The target is the transcriptional regulator ClgR.

Target sequence: MASLVREVIGEVLRGARTSQGRTLREVSDAARVSLGYLSEVERGRKEPSSELLNAICDALRVPLSEVLLDAGERMAREERAAHTATTIDASTKIVIPPVVSLAVA

Starting minibinder: SRDEIYETLEKLIRFAARQKNKKAIRKFLDAIDDFLTRYERNGDKGLAELLDDLAQDLDDFVVALAAAGEMNEADFEEYDELYRRLIRLANQ

In silico complex, binder last:
Amino acid sequence: MASLVREVIGEVLRGARTSQGRTLREVSDAARVSLGYLSEVERGRKEPSSELLNAICDALRVPLSEVLLDAGERMAREERAAHTATTIDASTKIVIPPVVSLAVA
Amino acid sequence: SRDEIYETLEKLIRFAARQKNKKAIRKFLDAIDDFLTRYERNGDKGLAELLDDLAQDLDDFVVALAAAGEMNEADFEEYDELYRRLIRLANQ
């Protein structure tokens, strides 16, 4: 199943933090959120308001637009993977019965 | 290097053992054991991902301690050092 939007955004935020070598404490202090709150956001267990999301992005020095683009790219990859699996299953069923049924009829 | 990995695990275990929250300690030690099991199985294959997962487990440990009011400034400084060490190793 597809990941929730808040889970993908959380992954992108954590990825930005880890790539910068910054700890949960450093970013939570800069964003003025609790350590636990930032942890929940990164795990996708909390959905921050637009104001808090901007504060976290500012603390990470990453534009919110860049976070959203990365999240969208990740979601698109998941959607393509799910579509490919569904298409293979559906095409297997479609290919076999219709042609054989018409020939018999 | 392998030596650096085991040195880091030893430091993580010592950090955990000094804490008082037995539930959080047990959970984090289990995560370290899972890391070690996977590292011994796979060697350096996928090591960056395993180290990143372990860094996330360290974050979870510190969150639990902080929520319980059990982190002082020295603990946060050691957390900062250990976290950066894990990320540095993951980026090798």
């Amino acid at each position: 199943m597809a990941s929730l939007v808040r889970e993908v955004i959380g992954e992108v935020l954590r990825g930005a933090r880890t790539s910068q070598g910054r700890t949960l404490r450093e970013v939570s202090d800069a964003a003025r959120v609790s350590l636990g709150y930032l942890s929940e956001v990164e795990r996708g267990r909390k959905e921050p308001s637009s104001e808090l999301l901007n504060a976290i992005c500012d603390a990470l020095r990453v534009p919110l637009s860049e976070v959203l683009l990365d999240a969208g790219e990740r979601m698109a990859r998941e959607e393509r993977a799910a579509h490919t699996a569904t298409t293979i299953d559906a095409s297997t069923k479609i290919v076999i019965p219709p042609v054989v049924s018409l020939a018999v009829a | 290097s392998r030596d650096e990995i085991y040195e880091t695990l030893e430091k993580l275990i010592r950090f955990a053992a000094r804490q008082k929250n037995k539930k959080a300690i047990r959970k984090f030690l289990d995560a370290i054991d899972d890391f070690l099991t996977r590292y011994e199985r796979n060697g350096d294959k996928g090591l960056a991902e395993l180290l990143d997962d372990l860094a996330q487990d360290l974050d979870d440990f510190v969150v639990a301690l902080a929520a319980a009011g059990e982190m002082n400034e020295a603990d946060f400084e050691e957390y900062d050092e250990l976290y950066r060490r894990l990320i540095r190793l993951a980026n090798q």

Every structure and binding outcome here is a computed prediction, not a measurement.

What does Ala90Lys, in the binder's fourth helix, do to target engagement? Engagement is predicted to be stronger. Alanine has no lasting contact with the target, while the longer lysine just reaches the target's Thr18. Elsewhere, binder Gln56 leaves target Arg43, and binder Asp80 no longer sits near the like charge of target Glu26. Easing that repulsion may help, though the contacts offer no firm explanation. The Lys90 design becomes the running best.

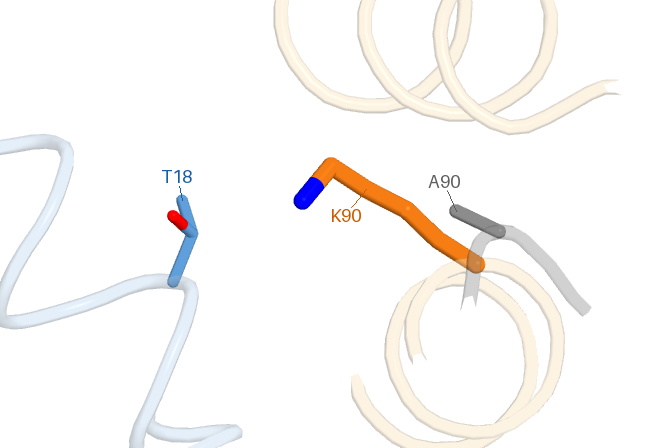
Ala90Lys beside target Thr18, with the old side chain in gray, the new one in orange and the target in blue. Dashes in these pictures mark polar contacts in a single prediction; the text counts only contacts that most of the models share.

How does Arg84Tyr, also in the fourth helix, alter the interaction with the target? The predicted interaction is greatly diminished. Arg84 forms a salt bridge, a pairing of opposite charges, with the target's Glu26. Neutral tyrosine cannot supply that pairing, which is a plausible cause, but the variant has no reliable bound structure to inspect. Arg84 stays.

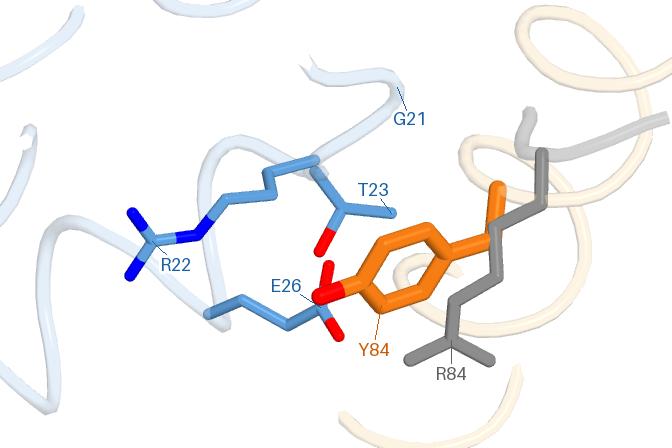
Arg84Tyr overlaid on the earlier design's pose, with target Gly21, Arg22, Thr23 and Glu26.

Could Asn72Asp, in a binder loop, cost the binder some of its grip? No, the modelled grip stays about as before. Neither residue keeps up any contact with the target, so the added negative charge seems to have nothing to act on. The running best keeps Asn72.

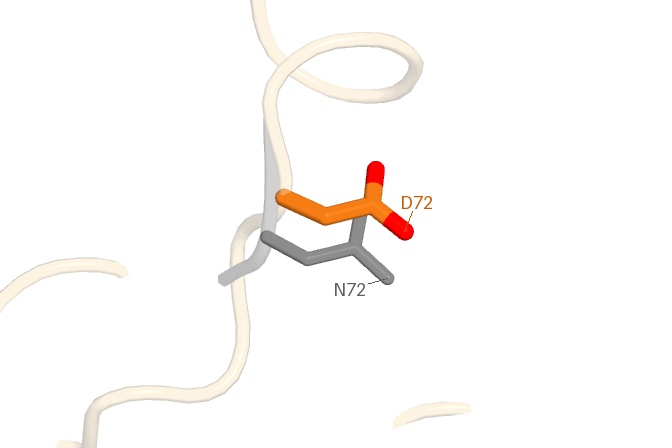
Asn72Asp, with no target residue near enough to draw.

Does combining Asp59Pro in the third helix with Phe76Tyr and Asp80Ile in the fourth improve binding? No, predicted binding is far worse, and the variant cannot be placed on the target with confidence. In the running best, Asp59 pairs with target Arg17 and rests against Leu24, Phe76 lies against target Arg25 and Leu35, and Asp80 hydrogen-bonds to target Thr23 and pairs with Arg25. Both acids disappear, and proline tends to disrupt helices, but this round cannot apportion the blame. All three substitutions are dropped.

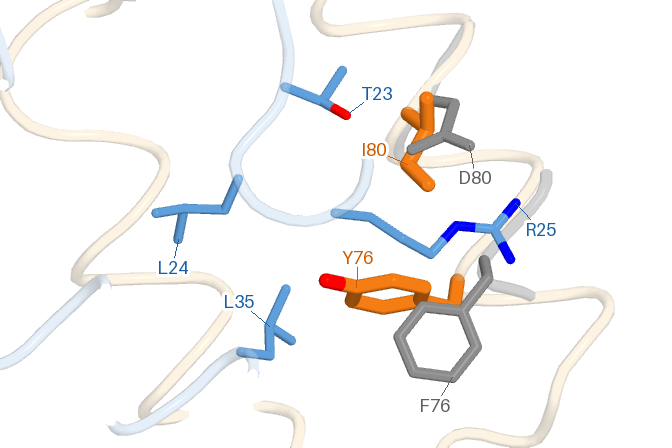
Asp80Ile and Phe76Tyr overlaid on the earlier pose, with target Thr23, Leu24, Arg25 and Leu35.

What follows for target engagement from Ala55Glu, in the third helix? Engagement is predicted to be much weaker. Alanine only grazes the target's Arg14, whereas glutamate lies against it and forms a salt bridge. Other contacts appear too, but binder Asp59 loses its bridge to target Arg17, and binder Tyr79 lets go of target Thr23 and the Leu24 backbone. An attractive new pair apparently displaces more valuable interactions. Ala55 stays.

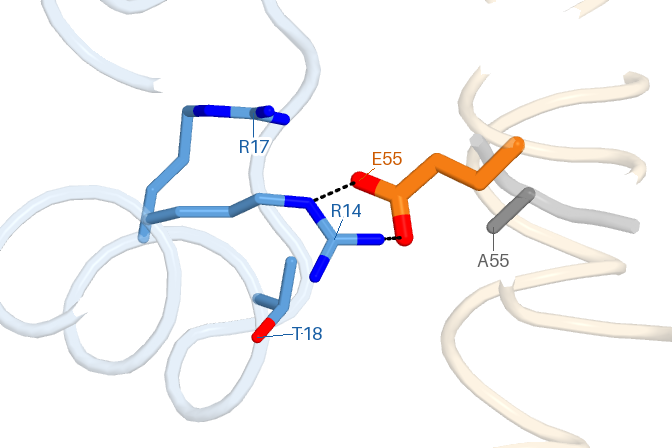
Ala55Glu with target Arg14, Arg17 and Thr18.

How does Tyr83Asn, in the fourth helix, change the interaction? The modelled interaction is diminished. Tyrosine hydrogen-bonds to the target's Arg17 and spreads its ring over Arg22 and Thr23, and of these the smaller asparagine reaches only Thr23. Binder Tyr79 also loses its hydrogen bond to the target backbone. Gains elsewhere, including a hydrogen bond from binder Lys90 to target Thr18, seem not to make up for the missing ring. The running best keeps Tyr83.

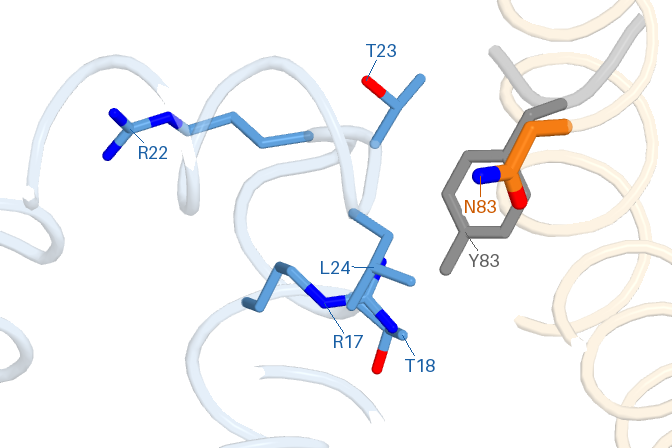
Tyr83Asn with target Arg17, Thr18, Arg22, Thr23 and Leu24.

Could Asp60Trp in the third helix, with Phe76Gln and Arg84Lys in the fourth, cost the binder some grip? Yes, the predicted grip loosens. Trp60 leans on target Arg43 where aspartate made a salt bridge. Gln76 only brushes target Arg25, giving up the ring's packing against Arg25 and Leu35. Lys84 preserves the bridge to target Glu26 and touches Thr23, while binder Tyr79 and Asp80 lose hydrogen bonds to the target. Any of these losses could matter, and none of the substitutions is kept.

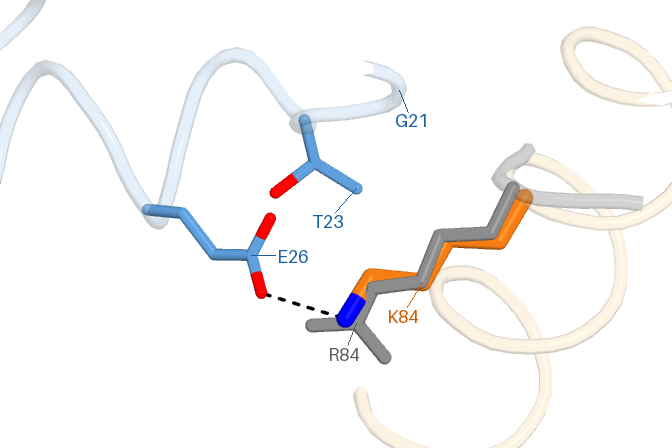
Arg84Lys, with the old binder overlaid on the new pose, beside target Gly21, Thr23 and Glu26.

Does Val63Trp, in the third helix, improve binding? No, it makes computed binding far worse and leaves no trustworthy bound arrangement. Valine makes a compact hydrophobic contact with the target's Leu35. Tryptophan is hydrophobic too, but much larger, so the likely problem is lack of room. Val63 stays.

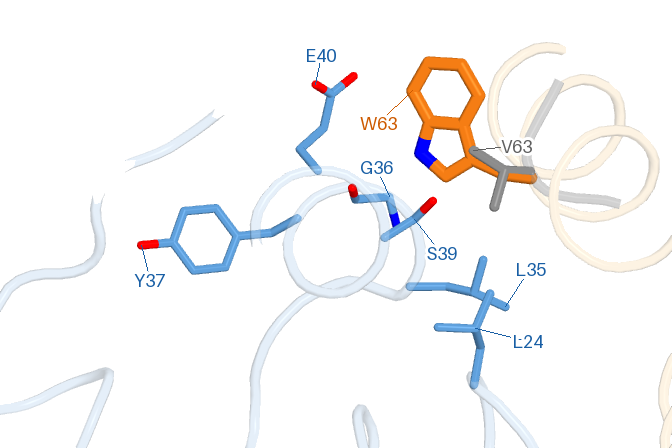
Val63Trp with target Leu24, Leu35, Gly36, Tyr37, Ser39 and Glu40.

What does Asp80Trp, in the fourth helix, mean for target engagement? Much weaker engagement is predicted. Aspartate fits against the target's Thr23, hydrogen-bonds to it and forms a salt bridge with Arg25. A bulky, uncharged ring is presumably a poor replacement in such a polar spot, although the variant's placement is too uncertain to show its contacts. Asp80 is retained.

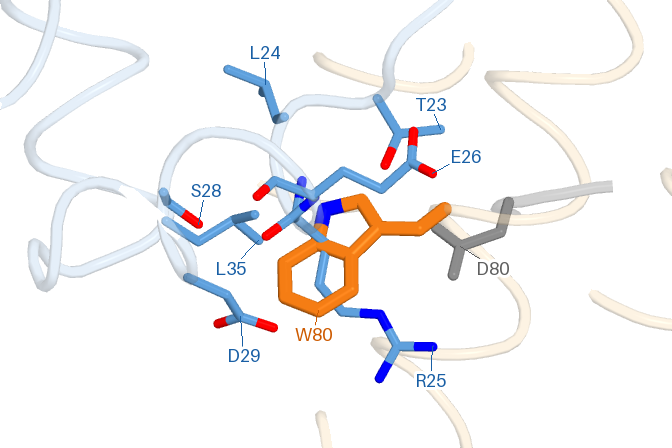
Asp80Trp overlaid on the earlier pose, with nearby target residues including Thr23, Arg25 and Glu26.

How does Asp59Thr, in the third helix, alter the interaction? The computed interaction is sharply diminished, with no dependable model of the complex. Threonine is polar and close to aspartate in size, but lacks the charge that pairs with the target's Arg17. Since nothing else is substituted, this points to the salt bridge as important, though threonine's branched shape may also fit poorly beside target Leu24. Asp59 stays.

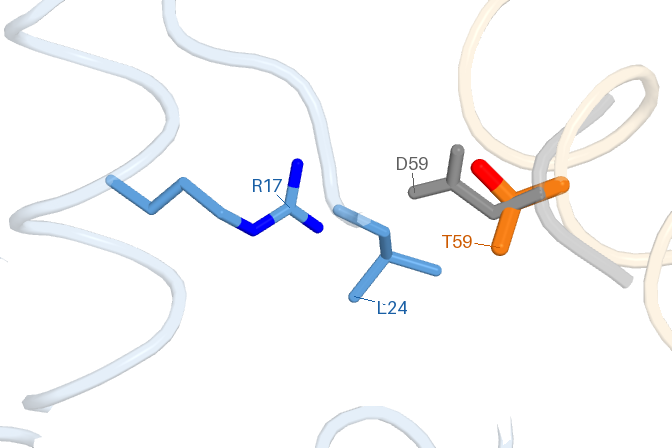
Asp59Thr overlaid on the earlier pose, with target Arg17 and Leu24.

Could Glu49Ala, in the third helix, cost the binder some of its grip? No, the predicted grip tightens. Neither glutamate nor alanine is in steady contact with the target, so the contacts do not explain the gain. Alanine favors helices, and removing a charge changes the binder's electrostatics, but either explanation is conjecture. Ala49 joins Lys90 in the running best.

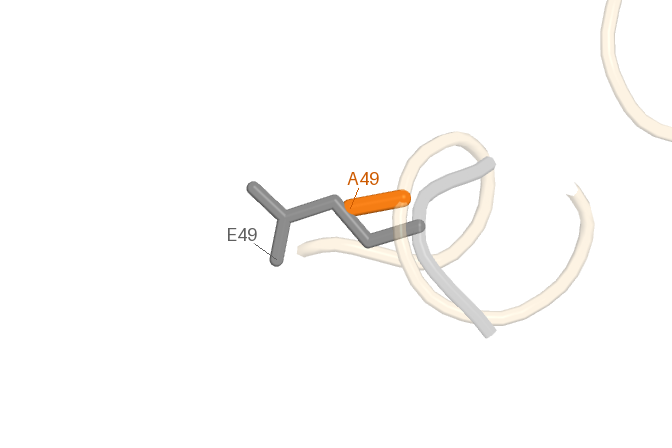
Glu49Ala, with no target residue close enough to show.

Do Asp60Gln in the third helix and Phe76Leu and Asp80Gln in the fourth together improve binding? No, binding is predicted to be far worse, and no convincing complex emerges. Glutamine can form hydrogen bonds, but cannot reproduce the salt bridges from Asp60 to target Arg43 and from Asp80 to target Arg25. Leucine also replaces the flat ring lying against target Arg25 and Leu35. Lost charge is a reasonable suspect, though the effects cannot be separated. The running best is unchanged.

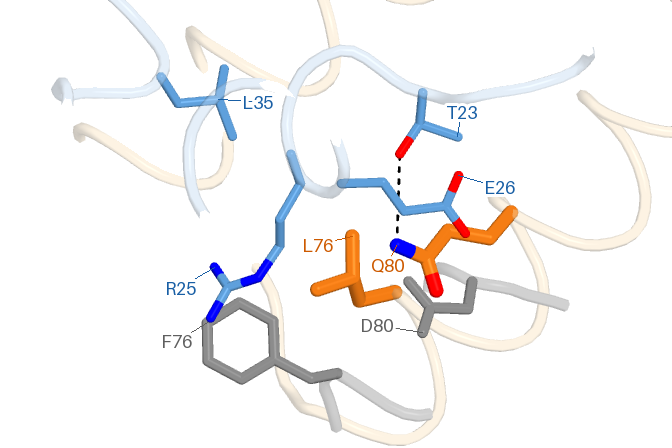
Asp80Gln and Phe76Leu with target Thr23, Arg25, Glu26 and Leu35.

What happens to engagement with Ala55Tyr and Asp59Tyr in the third helix and Asn91Thr in the fourth? It is expected to be much weaker, and the binder's position becomes uncertain. Beforehand, Ala55 and Asn91 only skim the target's Arg14 and Ser19, respectively, whereas Asp59 holds the bridge to target Arg17. Losing that acid would fit the Asp59Thr result, but two new rings could also crowd the interface. None of the three is carried forward.

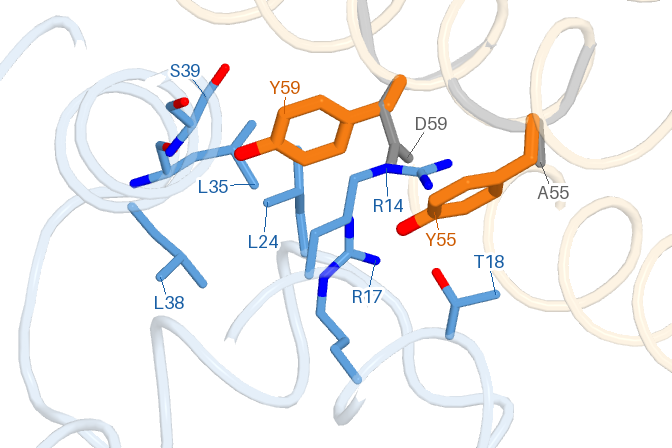
Asp59Tyr and Ala55Tyr overlaid on the earlier pose, with target residues including Arg14, Arg17 and Leu24.

How does Asp59Val alone affect the interaction? The predicted interaction is greatly diminished, with no reliable bound structure. Valine might seem suited to the target's hydrophobic Leu24, and it removes a negative charge from near target Glu42. Like threonine, however, it is branched near the backbone and cannot form a salt bridge with target Arg17. That pairing appears to be worth more than the nearby repulsion costs, and Asp59 stays.

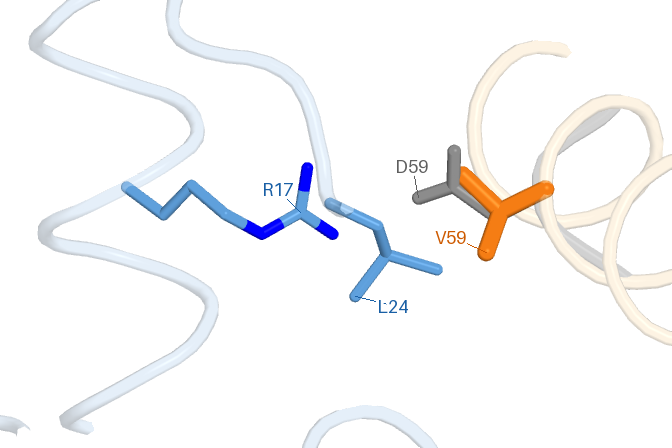
Asp59Val overlaid on the earlier pose, beside target Arg17 and Leu24.

Could Val63Lys in the third helix, with Glu73Arg and Ile87Thr in the fourth, cost some grip? Yes, the modelled grip loosens greatly, and the new contacts cannot be assigned reliably. Lysine puts a charge where valine meets target Leu35. Arginine reverses the charge that pairs with target Arg25, and threonine shrinks the side chain resting on target Thr18. Each could plausibly do harm, but none is tested alone. All are discarded.

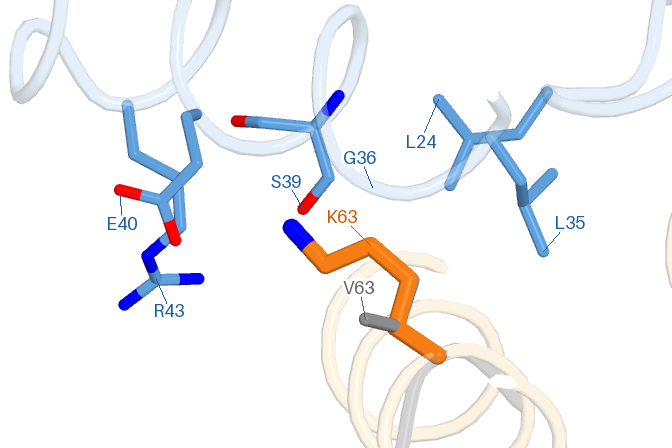
Val63Lys overlaid on the earlier pose, with target residues including Leu35, Ser39 and Arg43.

Does Asp44Gly, in a binder loop, improve binding? No, it is predicted to be roughly neutral. The position has no persistent target contact before or after, which suggests that this acid is dispensable because it has no partner across the interface. The running best keeps Asp44.

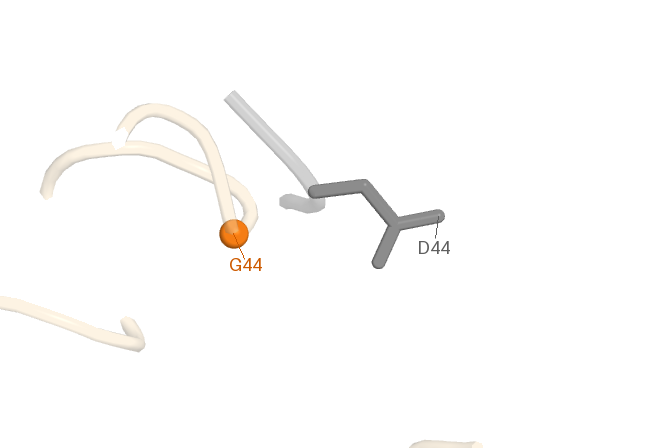
Asp44Gly, with no target residue within drawing range.

What do Gln56Trp in the third helix and Tyr83Phe and Ile87Met in the fourth do to engagement? Stronger engagement is predicted. Glutamine rests only on target Arg14, while tryptophan's broad ring also covers Glu42 and Arg43. Phe83 gives up the hydrogen bond to target Arg17 but stays against Arg22 and Thr23. Flexible Met87 keeps the contact with target Thr18 and extends to Gly21. Binder Asp59 gains a bridge to target Arg14, as binder Asp52 loses a backbone hydrogen bond with that residue. Broader packing may explain the gain, though no single substitution can take the credit. All three enter the running best.

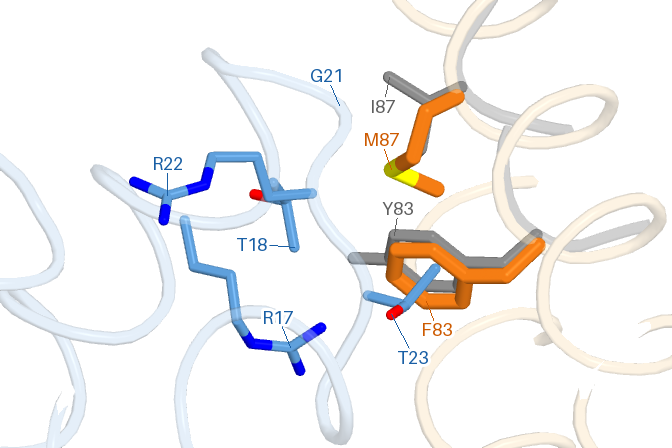
Tyr83Phe and Ile87Met with target Arg17, Thr18, Gly21, Arg22 and Thr23.

How does Phe83Ser, in the fourth helix, alter the interaction? The computed interaction is diminished. Phenylalanine covers Arg22 and Thr23 in the target's loop, while serine scarcely reaches Thr23. Binder Met87 picks up contacts with that loop, but binder Asp52 loses its bridge to target Arg14 and binder Phe76 leaves target Leu35. Together with Tyr83Asn, this suggests that the ring matters more here than a polar group. Phe83 stays.

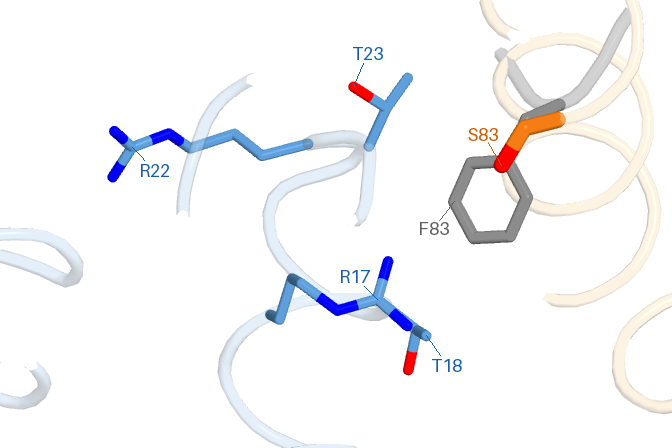
Phe83Ser with target Arg17, Thr18, Arg22 and Thr23.

Could Asp52His and Asp59Lys in the third helix, with Arg84His in the fourth, cost the binder some grip? Yes, the predicted grip is far looser, with no credible bound arrangement. Mostly neutral histidines replace the partners of target Arg14 and Glu26, and lysine puts a positive charge where Asp59 pairs with target Arg14 and Arg17. Lost charge complementarity is the likely cause, although each substitution's share is unknown. None is kept.

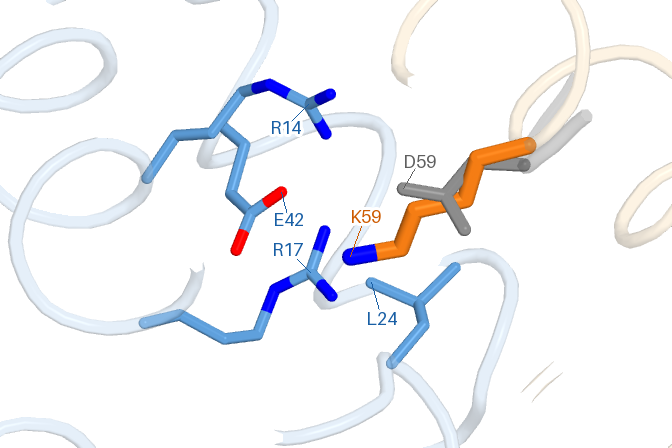
Asp59Lys overlaid on the earlier pose, with target Arg14, Arg17, Leu24 and Glu42.

The best design overall carries Glu49Ala, Gln56Trp, Tyr83Phe, Ile87Met and Ala90Lys. It is predicted to bind far better than the starting design, and its interface is modelled with confidence.

Its sequence: SRDEIYETLEKLIRFAARQKNKKAIRKFLDAIDDFLTRYERNGDKGLAALLDDLAWDLDDFVVALAAAGEMNEADFEEYDELFRRLMRLKNQ

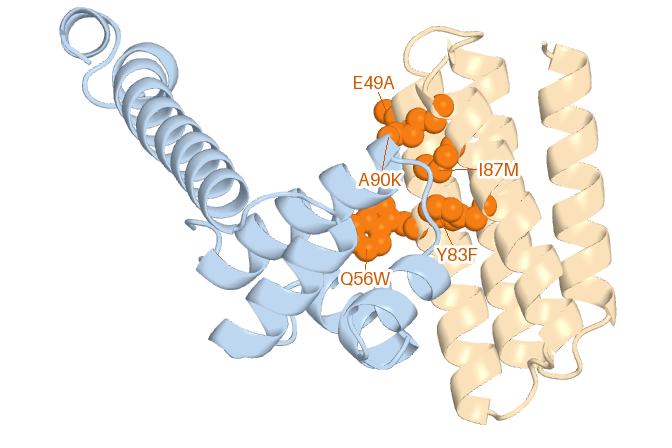
The whole final complex, with the target in pale blue, the binder in pale orange and side chains that differ from the start as orange spheres.

Against ClgR, the predictions favor a binder whose third and fourth helices present acids to an arginine-rich surface. The best-supported are Asp59, facing target Arg14 and Arg17, and Asp80, facing target Thr23 and Arg25. Binder Asp52, Asp60 and Glu73 pair with target Arg14, Arg43 and Arg25, respectively, though they are only ever changed alongside other residues. Binder position 84 appears to need the opposite charge, with arginine meeting target Glu26.

Around these charges, the predictions favor packing matched to the available space: compact Val63 against target Leu35, and an aromatic ring at binder position 83 over target Arg22 and Thr23. Binder Trp56, Phe76 and Met87 extend the packing, with support only from combined substitutions. Ala49 and Lys90 each help for reasons the contacts leave unclear. The changes to avoid are removing or reversing paired charges, putting tryptophan at binder position 63 or 80, shrinking position 83 to a small polar residue, and adding a salt bridge, as Glu55 does, at the expense of established contacts.